The target is a DUF982 domain-containing protein from the Rhizobium/Agrobacterium group, or possibly one domain of it. The binder is a nanobody, and both chains are numbered sequentially.

Target sequence: MTEEDFCRRFITQIELLCSDGRKPFGLVPRWYAMVVASRYWRECGQDGMSPEECAIEDSAYWEDDRRP

Starting nanobody: EVQLVESGGGLVQAGGSLRLSCAASGFSVGNATMGWYRQAPGKQRVVVASIIMYDKTDYANSVKGRFTISRDNAKNTVYLQMNSLKPEDTAVYYCARIDYSGGGWGLSWGQGTQVTVSS

Predicted starting complex, target first:
């Protein structure tokens, strides 16, 4: 699978996960997904995880709030 | 080391304006995904405005047309221009960036600056 194909599927899955109105850290879902997709290609896709699996795992942390 | 330092908060009358500043160090604001968030007393912290590459911006519906996020790459600073302020805008305002650490994405926060809008 190419990086382009991975990132396209990852972005699509992030948008689907947000169809109920969730926003990753309050950000526009497509813009967030575009920012983070290439790192997931390098770290998750190379280990045999699908783009969809990577996106689902990412979504588990969207309400995790880091304090100053 | 990454640091975010907010300033420019204060007491202002309804209808007034304030400009918040977020001075960044340890990274370039021009390549970062950043936002302003606020936390009113007794409420959850919520996004107010965000900025990504190519200066694409997004705003919460409650502030559209009144607030403008921008950045100055030469000063490595992100701004929030707040116009037509309402008492409902009273909150601690935080600058934050999307940051990758510990195997996941999250937000790195500044210390916050208080904005108080009196009627």
């Amino acid at each position: 699978m190419t990086e382009e194909d991975f990132c396209r599927r990852f972005i699509t899955q992030i948008e689907l996960l947000c169809s109920d109105g969730r926003k990753p850290f309050g950000l526009v879902p497509r813009w967030y997904a575009m920012v983070v997709a290439s790192r997931y290609w390098r770290e998750c896709g190379q280990d045999g995880m699908s783009p969809e699996e990577c996106a689902i795992e990412d979504s588990a942390y969207w309400e995790d709030d880091r304090r100053p | 080391e990454v640091q975010l330092v907010e300033s420019g908060g204060g007491l202002v009358q309804a209808g007034g304006s304030l400009r918040l500043s977020c001075a960044a160090s340890g990274f370039s604001v021009g390549n970062a995904t950043m936002g302003w968030y606020r936390q009113a007393p007794g409420k959850q912290r919520v996004v107010v405005a965000s900025i990504i590459m190519y200066d694409k911006t997004d705003y919460a519906n409650s502030v559209k047309g009144r607030f403008t996020i921008s950045r100055d790459n030469a000063k490595n600073t992100v701004y929030l221009q707040m116009n037509s302020l309402k008492p409902e805008d009273t909150a601690v305002y935080y600058c934050a960036r999307i940051d990758y650490s510990g195997g996941g994405w999250g937000l790195s926060w500044g210390q916050g600056t208080q904005v108080t809008v009196s009627s």

The site on the target combines a helical surface, including Trp31, Tyr32, Val35, Val36, Arg39, Tyr40, Glu43 and Tyr61, with two loop stretches. One carries Lys23 and Phe25 through Val28, and the other runs from Asp65 to Pro68.

All structures and effects on binding described here are computed rather than measured. Each step makes one change to the working design, the best variant so far, which at first is the starting nanobody.

## Step 1: Position 105

What happens on changing tryptophan 105 to tyrosine in the binder's CDR3?

Prediction: The change is predicted to impair binding. Tryptophan lies against the target's Val36, Arg39 and Tyr40, whereas the tyrosine variant cannot be placed reliably on the target. In this design, the broader ring may supply packing that the interface depends on.

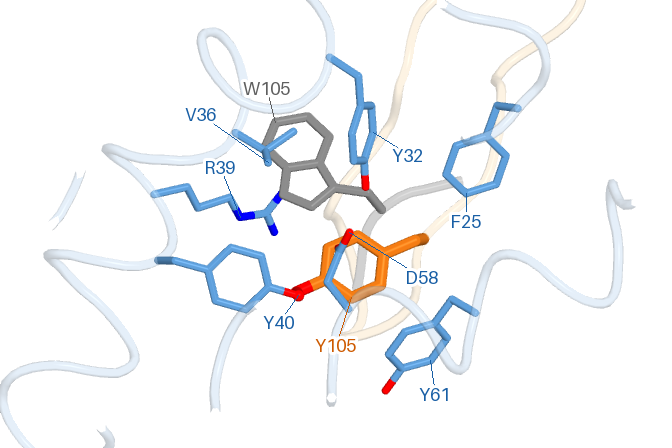
Tryptophan 105 (gray) to tyrosine (orange), with target residues in blue, including Val36, Arg39 and Tyr40. These views use one predicted model apiece and draw its polar contacts as dashes; the discussion ignores those that don't recur across predictions.

## Step 2: Position 105

How does changing tryptophan 105 to valine compare with the working design?

Prediction: Valine is predicted to impair binding. The modelled complex is uncertain, but a short, branched side chain probably cannot span the helical surface that tryptophan covers.

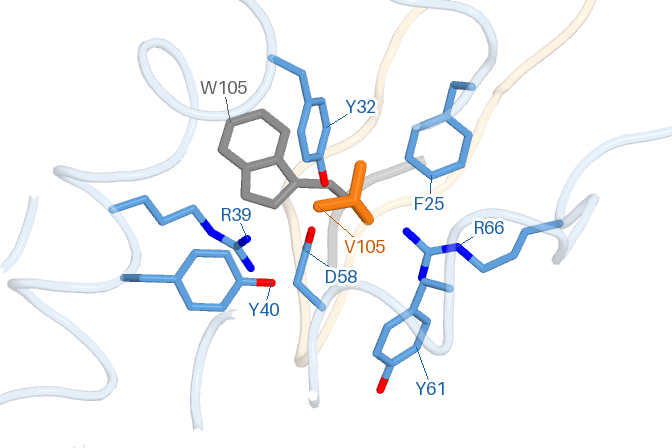
Tryptophan 105 to valine, with target residues including Phe25, Arg39 and Tyr40.

## Step 3: Position 107

Further along CDR3, what follows from changing leucine 107 to tryptophan?

Prediction: Impaired binding is expected. Leucine rests on the target's Phe25, and the variant has no dependable bound arrangement. The bulky ring system may fit poorly where a compact aliphatic group sits.

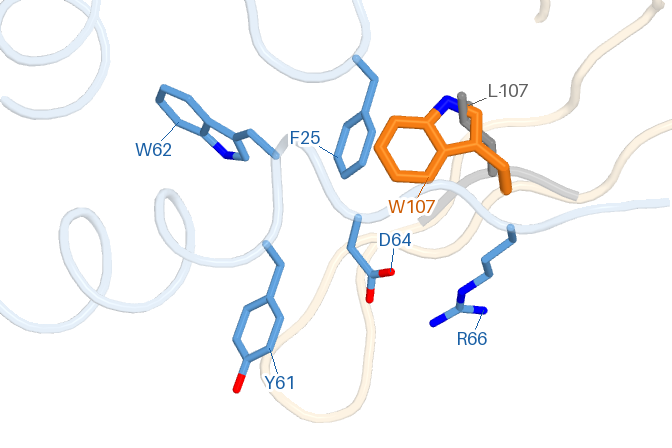
Leucine 107 to tryptophan, overlaid on the earlier pose, with target Phe25, Tyr61 and Arg66.

## Step 4: Position 98

What is the effect of changing isoleucine 98 to glycine, near the base of CDR3?

Prediction: This is predicted to impair binding. Isoleucine touches the target's Phe25 and Leu27, and without it the docking is uncertain. Glycine removes the hydrophobic side chain and frees the backbone, either of which could account for the loss.

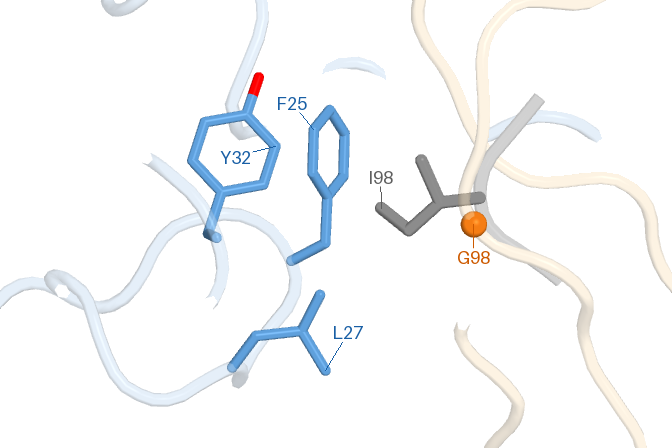
Isoleucine 98 to glycine, overlaid on the earlier pose, with target Phe25, Leu27 and Tyr32.

## Step 5: Position 105

How does the design respond to changing tryptophan 105 to methionine?

Prediction: Methionine is predicted to impair binding. No trustworthy complex emerges to show its contacts. It is hydrophobic but flexible, and may be a poor substitute for a flat ring against the target's Val36, Arg39 and Tyr40.

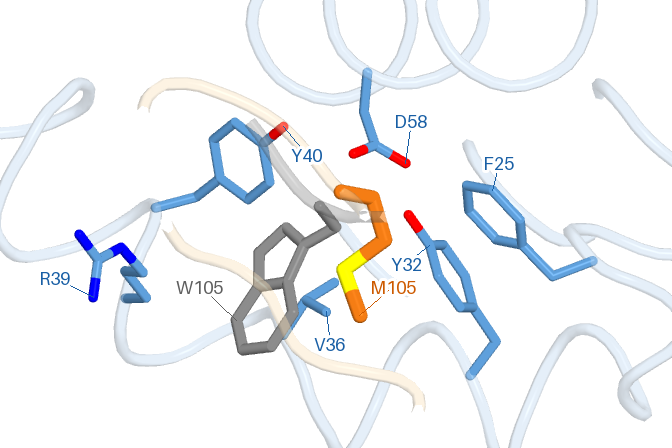
Tryptophan 105 to methionine, with target residues including Val36, Arg39 and Tyr40.

## Step 6: Position 58

In the binder's CDR2, what does changing aspartate 58 to methionine do?

Prediction: It is expected to impair binding. Aspartate forms a salt bridge with the target's Lys23 and lies against Val28 and Trp31. The variant's placement is unresolved, but a neutral side chain cannot keep that charge pair, which is a likely cost.

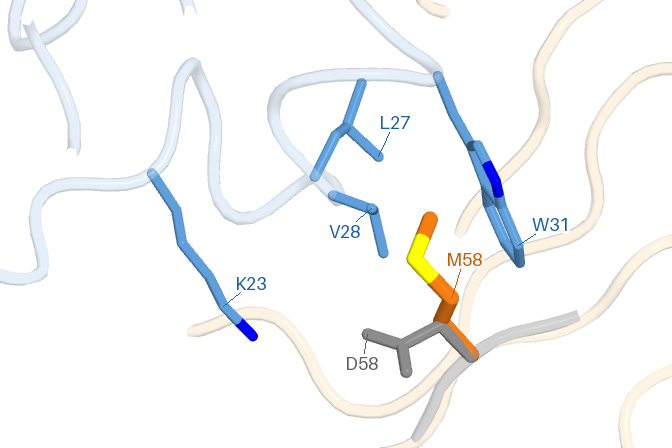
Aspartate 58 to methionine, overlaid on the earlier pose, with target Lys23, Val28 and Trp31.

## Step 7: Position 50

What comes of changing serine 50 to threonine, also in CDR2?

Prediction: The change is predicted to improve binding. Serine only grazes the target's Leu27, while threonine settles against it, plausibly through its extra methyl group. Elsewhere, the binder's Thr33, Arg45 and Ile52 gain contacts with the target's Leu27, Arg67 and Val35, respectively. Thr50 joins the working design.

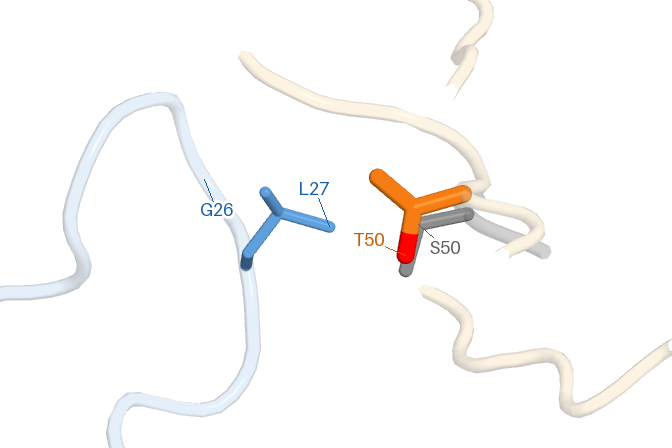
Serine 50 to threonine, with target Gly26 and Leu27.

## Step 8: Position 104

With Thr50 in place, what happens on changing glycine 104 to tryptophan in CDR3?

Prediction: Predicted binding is essentially unchanged. Glycine scarcely reaches the target's Tyr40 and Tyr61, whereas tryptophan leans on Tyr61. The contacts do not explain why this added packing brings no benefit. Gly104 stays.

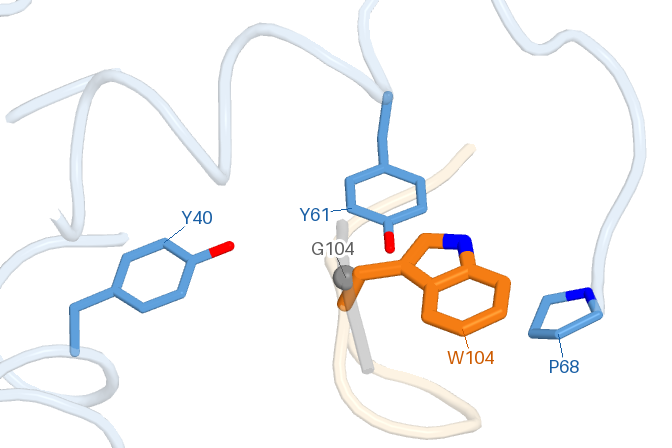
Glycine 104 to tryptophan, with target Tyr40, Tyr61 and Pro68.

## Step 9: Position 100

How does changing tyrosine 100 to phenylalanine in CDR3 affect the design?

Prediction: It is predicted to impair binding severely. Tyrosine contacts the target's Arg39, Tyr40 and Glu43 and hydrogen-bonds to Glu43. Phenylalanine lacks only the hydroxyl, which suggests that this bond matters, although the variant's structure is too uncertain to confirm it.

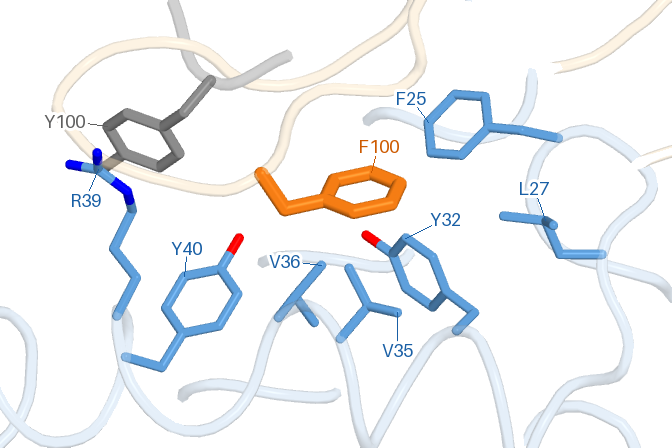
Tyrosine 100 to phenylalanine, overlaid on the earlier pose, with target Val36, Arg39 and Tyr40.

## Step 10: Position 33

In CDR1, what follows from changing threonine 33 to glutamate?

Prediction: Glutamate is expected to impair binding greatly. Threonine sits against the target's Leu27, and the variant finds no reliable placement. A longer, charged side chain is probably hard to accommodate beside this hydrophobic residue.

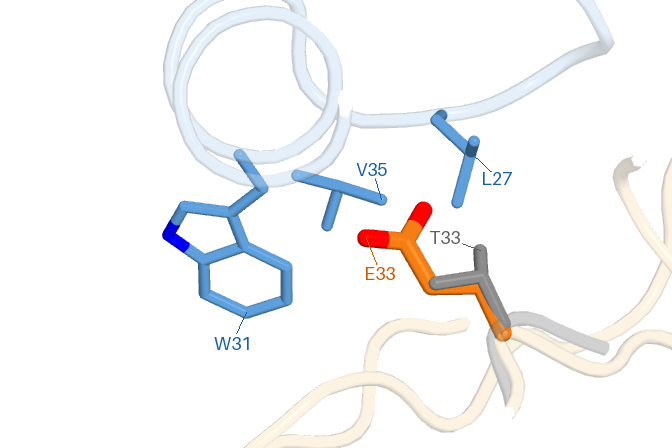
Threonine 33 to glutamate, overlaid on the earlier pose, with target Leu27, Trp31 and Val35.

## Step 11: Position 98

What is the effect of changing isoleucine 98 to leucine in CDR3?

Prediction: This is predicted to improve binding greatly. The side chain keeps its contact with the target's Phe25 and trades Leu27 for Tyr32. The binder's Trp105 now also reaches Phe25, while its Trp109 loses contact with the target's Arg67. Since the two residues are isomers, the gain probably comes from shape, with leucine branching farther from the backbone. Leu98 is carried forward alongside Thr50.

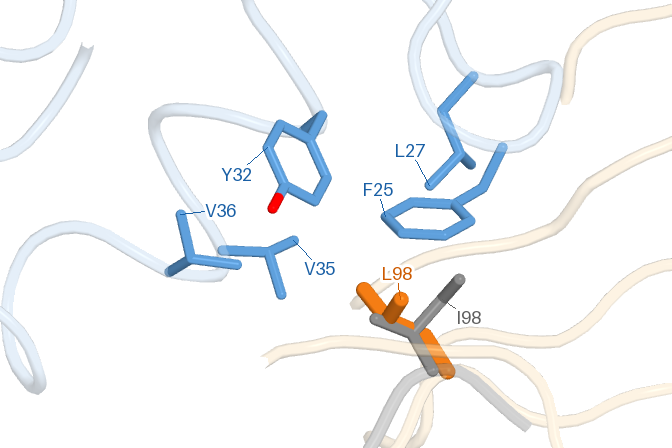
Isoleucine 98 to leucine, with target residues including Phe25, Leu27 and Tyr32.

## Step 12: Position 107

What does changing leucine 107 to tyrosine in CDR3 do?

Prediction: Tyrosine is predicted to impair binding sharply. Like leucine, it rests on the target's Phe25, and it adds a hydrogen bond to that residue's backbone, so the contacts alone do not explain the loss. Together with step 3, the result suggests that large aromatic rings suit this position poorly.

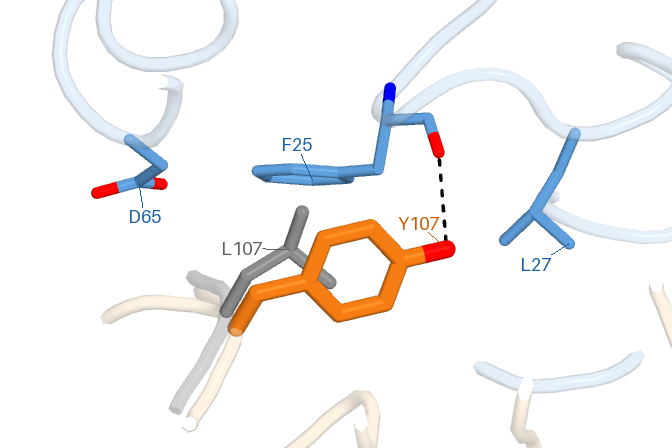
Leucine 107 to tyrosine, with target Phe25, Leu27 and Asp65.

## Step 13: Position 105

How does the design respond to changing tryptophan 105 to arginine?

Prediction: Impaired binding is predicted. Tryptophan covers the target's Phe25, Val36, Arg39 and Tyr40. Arginine instead forms salt bridges with the target's Glu43 and Asp58, hydrogen-bonds to Tyr40 and touches Tyr61. Meanwhile, the binder's Tyr100 loses its hydrogen bond to Glu43, though it gains packing with Val35 and Val36 and a backbone hydrogen bond to Arg39. The new interactions apparently do not repay the loss of the ring's packing and the bond to Glu43.

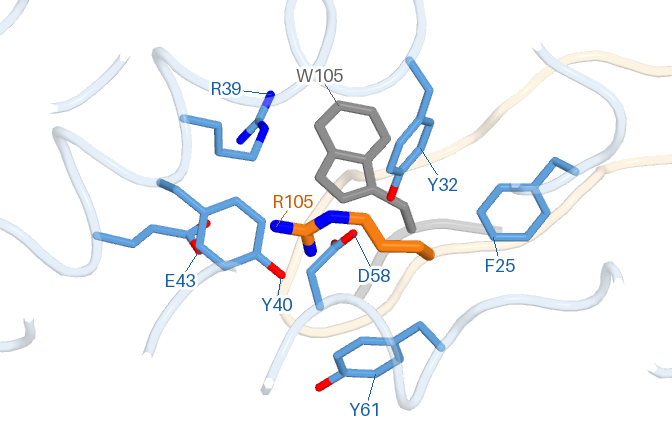
Tryptophan 105 to arginine, with target residues including Tyr40, Glu43, Asp58 and Tyr61.

## Step 14: Position 105

What comes of changing tryptophan 105 to tyrosine in the current working design?

Prediction: Here the change is predicted to improve binding. Tyrosine keeps the contacts with the target's Phe25, Val36, Arg39 and Tyr40 and adds a hydrogen bond to Arg39. The same change is unfavorable in step 1, without Thr50 and Leu98, so one or both may seat the binder in a way that suits the smaller ring. Tyr105 enters the working design.

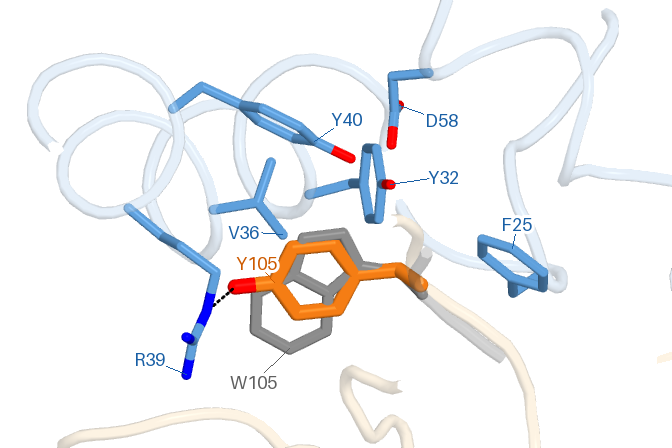
Tryptophan 105 to tyrosine, with target residues including Phe25, Val36, Arg39 and Tyr40.

## Step 15: Position 58

What happens on changing the binder's aspartate 58 to leucine in CDR2?

Prediction: Leucine is expected to impair binding severely. It still touches the target's Trp31 but gives up Val28 and the salt bridge to Lys23. The binder's Thr33 and Met53 lose contact with the target's Leu27 and Val35, respectively. Its Tyr100 trades the hydrogen bond to Glu43 for packing against Tyr40, and its Gly102 backbone bonds to Tyr61. Taken with step 6, this suggests that the charge pair helps align the wider interface.

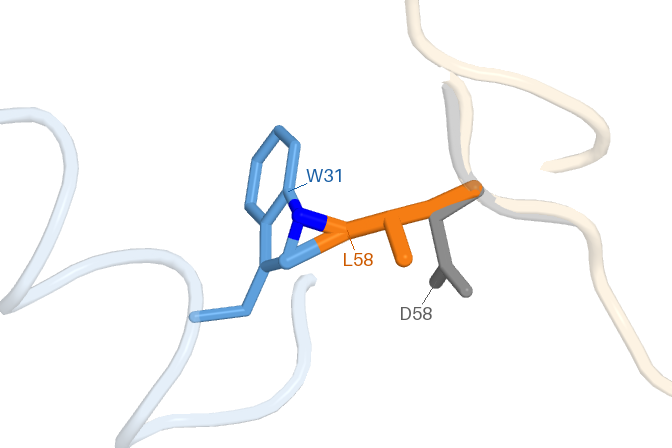
Aspartate 58 to leucine, with the old binder overlaid on the new pose beside target Trp31.

## Step 16: Position 33

How does changing threonine 33 to tyrosine in CDR1 affect the design?

Prediction: It is predicted to impair binding greatly. Tyrosine keeps the contact with the target's Leu27, reaches Trp31 and Tyr32, and hydrogen-bonds to the Val28 backbone. The binder's Leu98 also gains Leu27, while its Met53 loses Val35. These contacts do not readily explain so large a loss, though both replacements tried here may simply be too big.

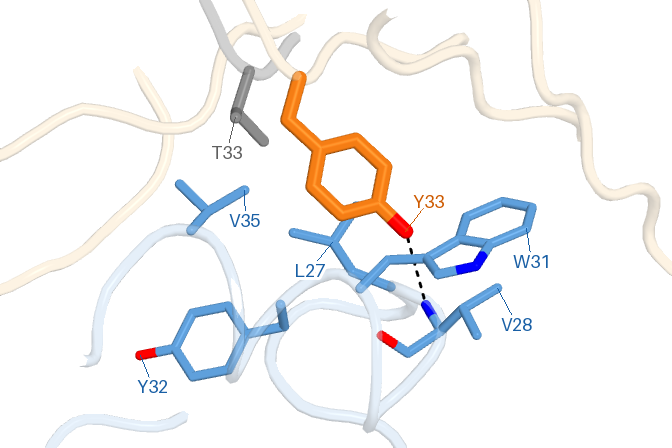
Threonine 33 to tyrosine, with target residues including Leu27, Val28, Trp31 and Tyr32.

## What the predictions favor

The best design overall combines serine 50 to threonine, isoleucine 98 to leucine and tryptophan 105 to tyrosine. It is predicted to bind far better than the starting nanobody, with a confidently modelled interface.

Final nanobody: EVQLVESGGGLVQAGGSLRLSCAASGFSVGNATMGWYRQAPGKQRVVVATIIMYDKTDYANSVKGRFTISRDNAKNTVYLQMNSLKPEDTAVYYCARLDYSGGGYGLSWGQGTQVTVSS

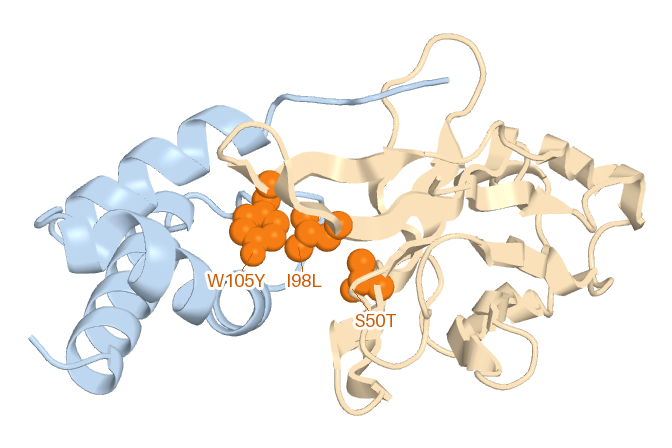
The final complex, with the target pale blue, the binder pale orange and side chains that differ from the start as orange spheres.

Around the target's Phe25, Leu27 and Tyr32, the predictions favor compact side chains that pack closely: threonine at binder positions 33 and 50, and leucine at 98 and 107. Along the helix they favor aromatic rings that can also hydrogen-bond, with binder Tyr100 bonding to Glu43 and, once Thr50 and Leu98 are present, Tyr105 bonding to Arg39. At binder position 58 they favor aspartate, opposite the target's Lys23.

Other modelled contacts are untested. The binder's Ile52, Met53 and Lys56 cover the target's Trp31 and Val35, its Tyr37 and Val47 meet the Phe25 loop, and its Asp99, Ser101 and Trp109 engage Arg66. Binder Arg45 ends up near the target's Arg67, a possible source of repulsion.

In the binder, the predictions argue against large rings at 33 or 107, glutamate at 33, glycine at 98, hydrophobic replacements for Asp58, removal of the Tyr100 hydroxyl, and nonaromatic residues at 105. Overall, they favor modest adjustments of shape that preserve the polar pairings over bulkier side chains that merely add contacts.